# Editing a minibinder against electron transfer flavoprotein subunit beta

A lone tryptophan sits in the binding site of the target, bacterial electron transfer flavoprotein subunit beta. The site also takes in several helices and a strand near the C terminus.

Target sequence: MPMCRGLSHLQPIHNLFTSKRRLTPMKVMVCLKQVPHQDARLDVRADGSWIQEDNIKFEINSYDTYALEEALRIKDAGGADVEVVVVTIGPDRATQALRTALGMGADRAVHVNDDATEGSDALGIAKLLAAVAADESPDVIFCGFMAEDGNFAAVPQMLAELVDMPSATGALSVTQNGAMRVERELEGGAIEVVDLPRPCLVTVQSGANQVRYASLKGIMQAKKKPVDTKTAADLGVADQVGAAHAKVTVNKVYVPPKSDTAEIIEGGTDEIVGQLIGKIRELGLL

The starting minibinder had 92 residues, with four strands and a helix along the interface.

Starting sequence: MRKPYIVKQVFESPSGKRVKVESDVILEEREDGLFFQMSVYYYDENGKLLDAYMVKAEFGLLKREGSSEEEIREYLREVMETVEEFAEELLE

All structures and outcomes here came from computation, not measurement. Each candidate was made by editing the working design, the best binder so far, and was compared with it.

## 1. Positions 75 and 76

Changing Y to R at position 75 and L to F at position 76 decreased predicted affinity sharply. In the binder's helix, Y75 had grazed target L216, while L76 had nestled against target V273, L276 and I277. The candidate could not be placed reliably on the target, so neither edit could be singled out.

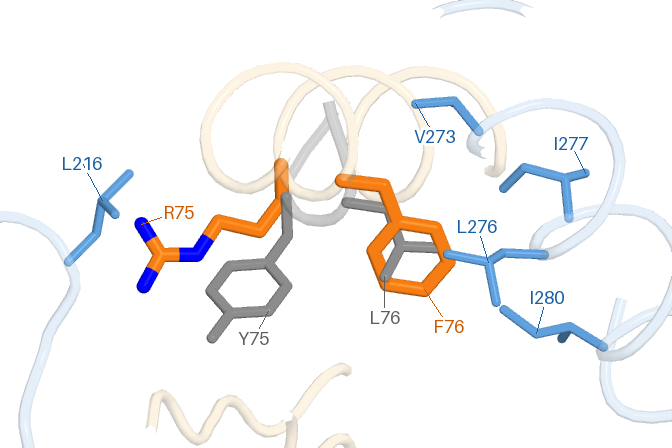
Y to R at position 75 and L to F at position 76 near target L216, V273, L276 and I277, with old side chains gray, new ones orange and target residues blue. Dashes in these pictures mark polar contacts in a single prediction; only those that persist from model to model count as bonds in the text.

## 2. Position 55

The edit V to F at position 55 gave a poorer predicted binder. On the fourth strand, the ring pressed against target L216 and I219, which valine had only brushed. Elsewhere, contacts with target H37, F58 and D92 disappeared, suggesting that the extra bulk shifted the binder's fit.

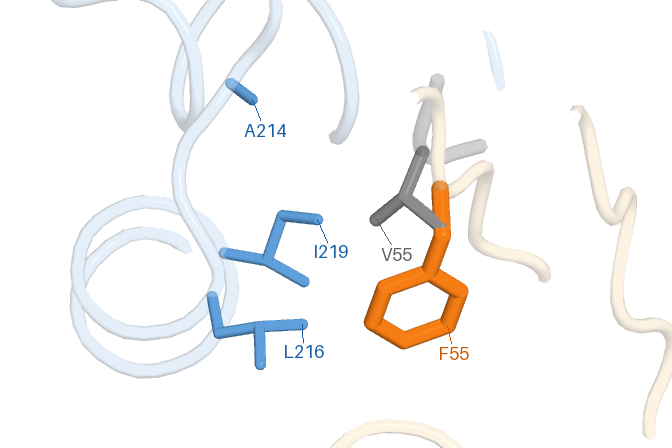
V to F at position 55, with target A214, L216 and I219.

## 3. Positions 2 and 5

With R to K at position 2 and Y to W at position 5, predicted affinity decreased. The shorter lysine lost arginine's hydrogen bond to target Q38. On the first strand, tryptophan kept tyrosine's contacts with target E263, I265 and K279 and added a hydrogen bond to E263, which did not rescue the pair.

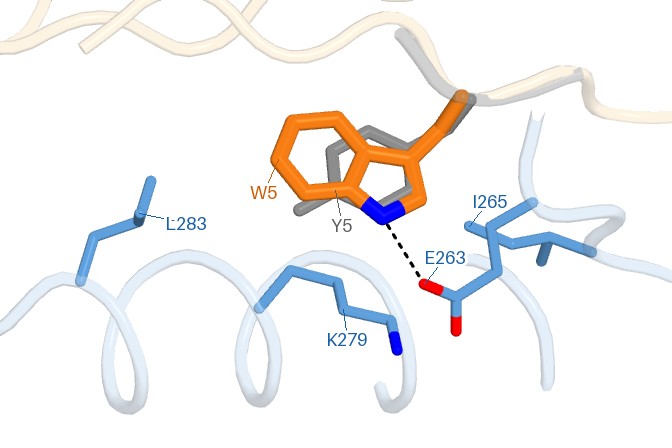
Y to W at position 5, beside target E263, I265 and K279.

## 4. Position 22

Changing E to V at position 22 increased predicted affinity, and this candidate became the working design. The second-strand glutamate had formed a salt bridge with target K57; valine instead lay against target L42 and W50, which binder I6 and K8, respectively, now also contacted. Covering this nonpolar patch probably outweighed the lost charge pair.

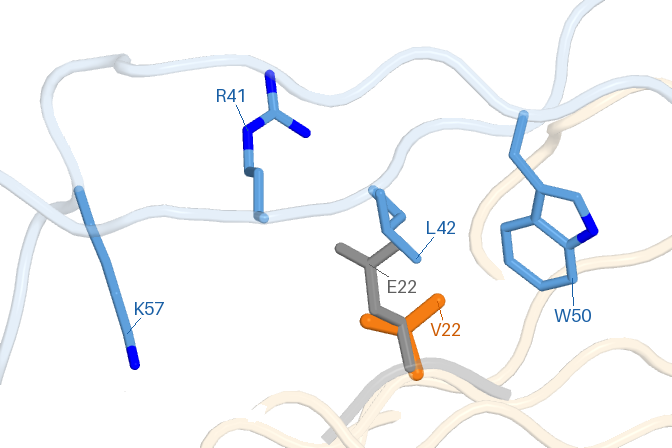
E to V at position 22, with target L42, W50 and K57.

## 5. Positions 49 and 62

Together, L to M at position 49 and L to V at position 62 made a better predicted binder, and both loop edits were carried forward. The longer, flexible methionine retained contact with target D92 and reached R93, while valine preserved leucine's contact with target L286. The added reach may have helped, but neither edit was tested alone.

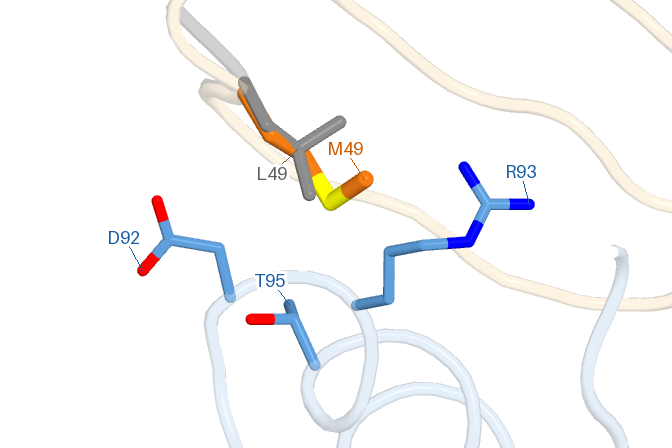
L to M at position 49, near target D92, R93 and T95.

## 6. Positions 52 and 77

After A to G at position 52 and R to Q at position 77, predicted affinity increased, and both edits joined the working design. Alanine had rested against target Q96; with its methyl group gone, the backbone of neighbouring binder Y53 hydrogen-bonded to Q96. In the helix, glutamine replaced a salt bridge to target D270 with a hydrogen bond. The fourth strand may have settled closer, although either edit could have been responsible.

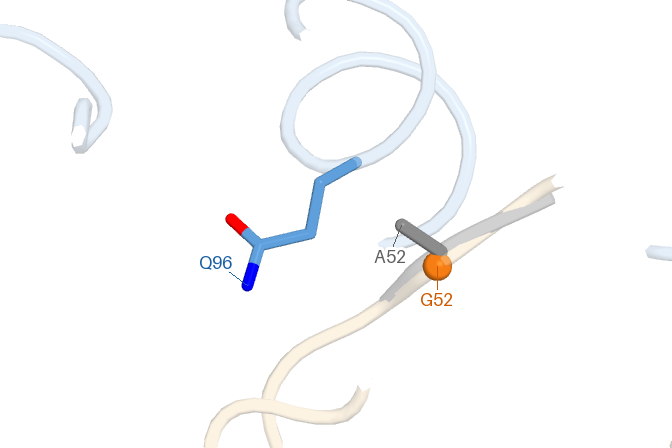
A to G at position 52, beside target Q96.

## 7. Positions 35 and 86

The candidate with F to L at position 35 and F to R at position 86 was a far poorer predicted binder. Position 35 only skimmed target Y213 before and after. Binder F86, however, had sat among target R99, I219, M220 and K223. Arginine gave up that packing and brought positive charge near R99 and K223, a likely source of repulsion.

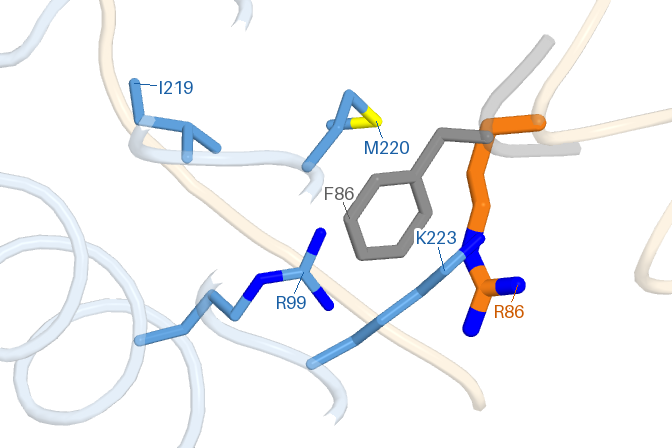
F to R at position 86, among target R99, I219, M220 and K223.

## 8. Positions 8 and 49

Changing K to R at position 8 and M to F at position 49 left predicted affinity about the same, and neither was kept. Arginine added a contact with target L42 and a salt bridge to E266, and phenylalanine extended to target T95. Losses elsewhere, including binder K48's salt bridge to target D92, may have offset any benefit.

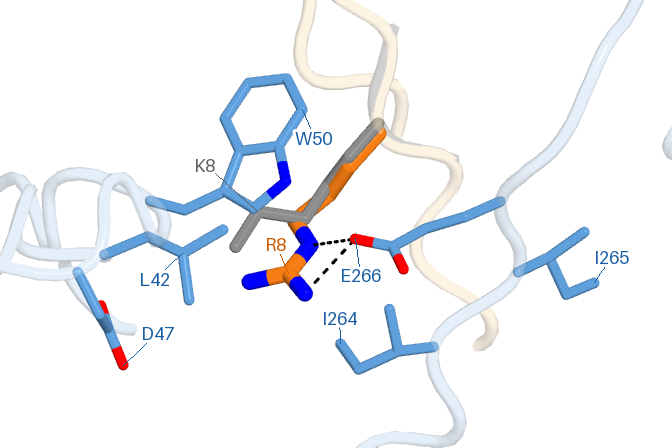
K to R at position 8, with target L42, W50, I264 and E266.

## 9. Positions 72 and 80

Pairing I to F at position 72 with M to I at position 80 decreased predicted affinity. Both faced the target's C-terminal helix. Phenylalanine leaned more firmly on target I277 and I280, but isoleucine at 80 lost methionine's contact with target V273. Its shorter, branched side chain may have lacked the reach.

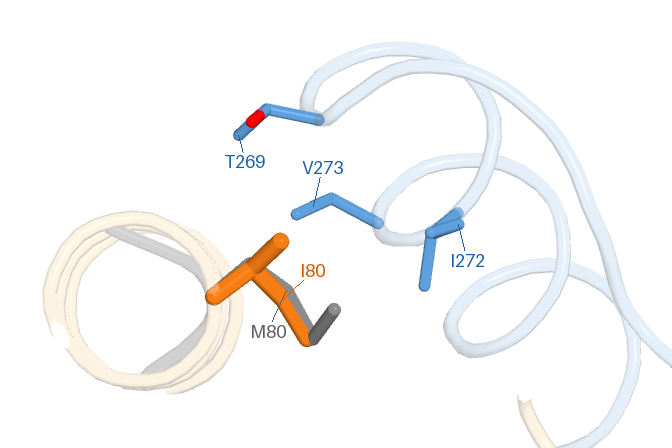
M to I at position 80, near target T269, I272 and V273.

## 10. Position 8

On its own, K to R at position 8 left predicted affinity essentially unchanged, so lysine stayed. Arginine again added the contact with target L42 and the salt bridge to E266, while preserving the backbone hydrogen bond to target I265. Surface salt bridges often contribute little because water competes for both charges, which might apply here.

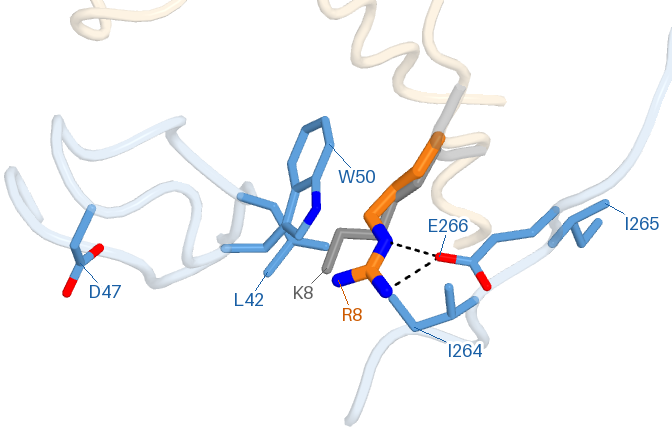
K to R at position 8, beside target L42, W50, I265 and E266.

## 11. Positions 3 and 35

The edits K to L at position 3 and F to A at position 35 produced a poorer predicted binder. Leucine firmed up a faint contact with target L283, and alanine lost a faint one with target Y213. These contacts hardly explained the result; the F35 ring may have supported the binder's own fold.

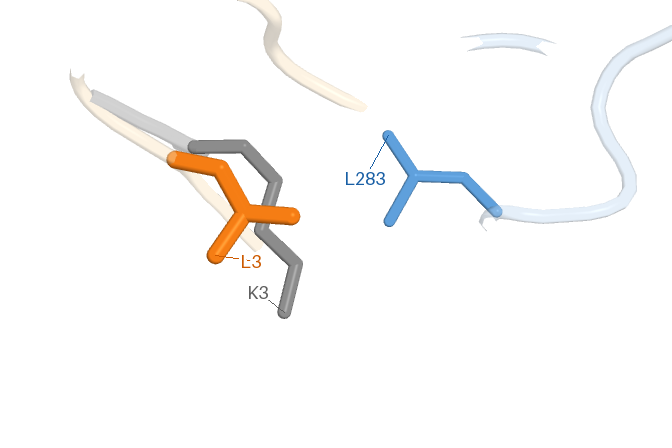
K to L at position 3, with target L283.

## 12. Positions 52 and 73

With G to Y at position 52 and R to K at position 73, predicted affinity decreased greatly. Lysine kept arginine's contact with target I277. Where glycine had made minimal contact, tyrosine pressed against target K57 and Q96, and binder D24 and K48 lost their salt bridges to target K57 and D92. The ring plausibly crowded a close-fitting region, though its effect was not isolated.

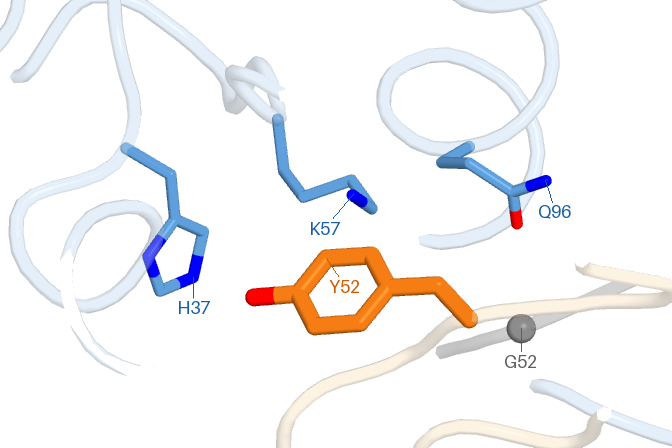
G to Y at position 52, near target H37, K57 and Q96.

## 13. Positions 4 and 29

Changing P to K at position 4 and E to Q at position 29 gave a comparable predicted binder, which was not adopted. Lysine gained a salt bridge to target D39 but approached the like-charged target K258 and lost proline's backbone hydrogen bond to target E263, perhaps an even trade. Position 29 still touched target L285.

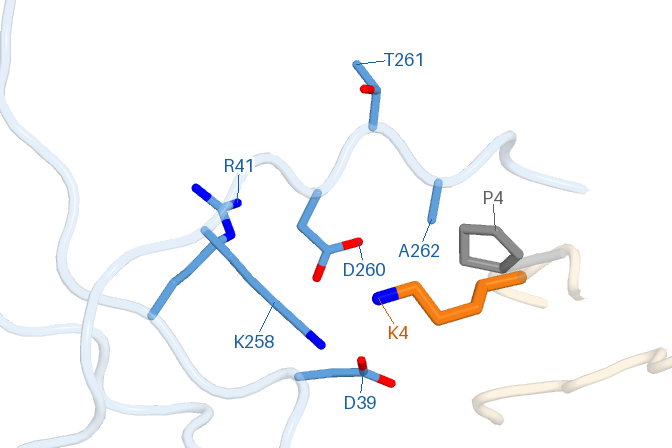
P to K at position 4, with target D39, K258 and A262.

## 14. Position 86

Alone, F to R at position 86 decreased predicted affinity. Arginine still touched target K223 but lost the nonpolar contacts with I219 and M220 and sat near the target's positive R99 and K223. The decrease was smaller than in candidate 7, suggesting that replacing binder F35 had carried its own cost.

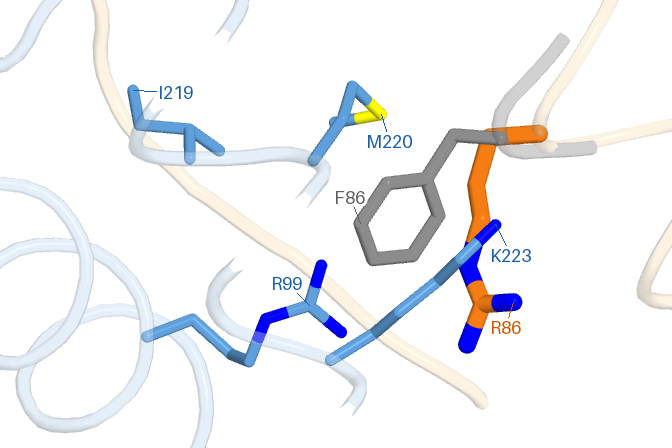
F to R at position 86, beside target R99, I219, M220 and K223.

## The final design

Candidate 6 was best overall, carrying V22, M49, G52, V62 and Q77. It was a far better predicted binder than the start, with a confidently modelled interface.

Final sequence: MRKPYIVKQVFESPSGKRVKVVSDVILEEREDGLFFQMSVYYYDENGKMLDGYMVKAEFGLVKREGSSEEEIREYLQEVMETVEEFAEELLE

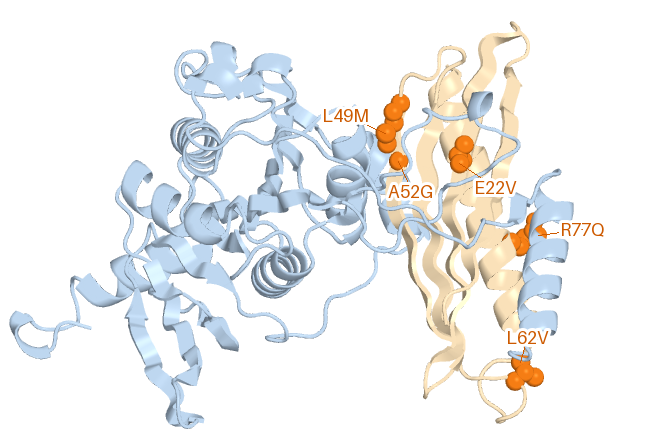
The final complex, with the target pale blue, the binder pale orange and side chains that differ from the start as orange spheres.

## What this target wants

The predictions favored a binder whose first strand paired, through the backbone at positions 4, 6 and 8, with target E263 and I265. Nonpolar helix residues carried much of the remaining interface: L76 and M80 against the target's C-terminal helix, and aromatic F86 against target I219 and M220.

They also favored nonpolar valine over glutamate at 22, near target W50. Methionine at 49 with valine at 62, and glycine at 52 with glutamine at 77, were supported only as pairs.

The predictions argued against arginine at 86 and phenylalanine at 55 and, less directly, against bulk at 52 or removing the ring at 35. An extra salt bridge or hydrogen bond did not guarantee higher predicted affinity.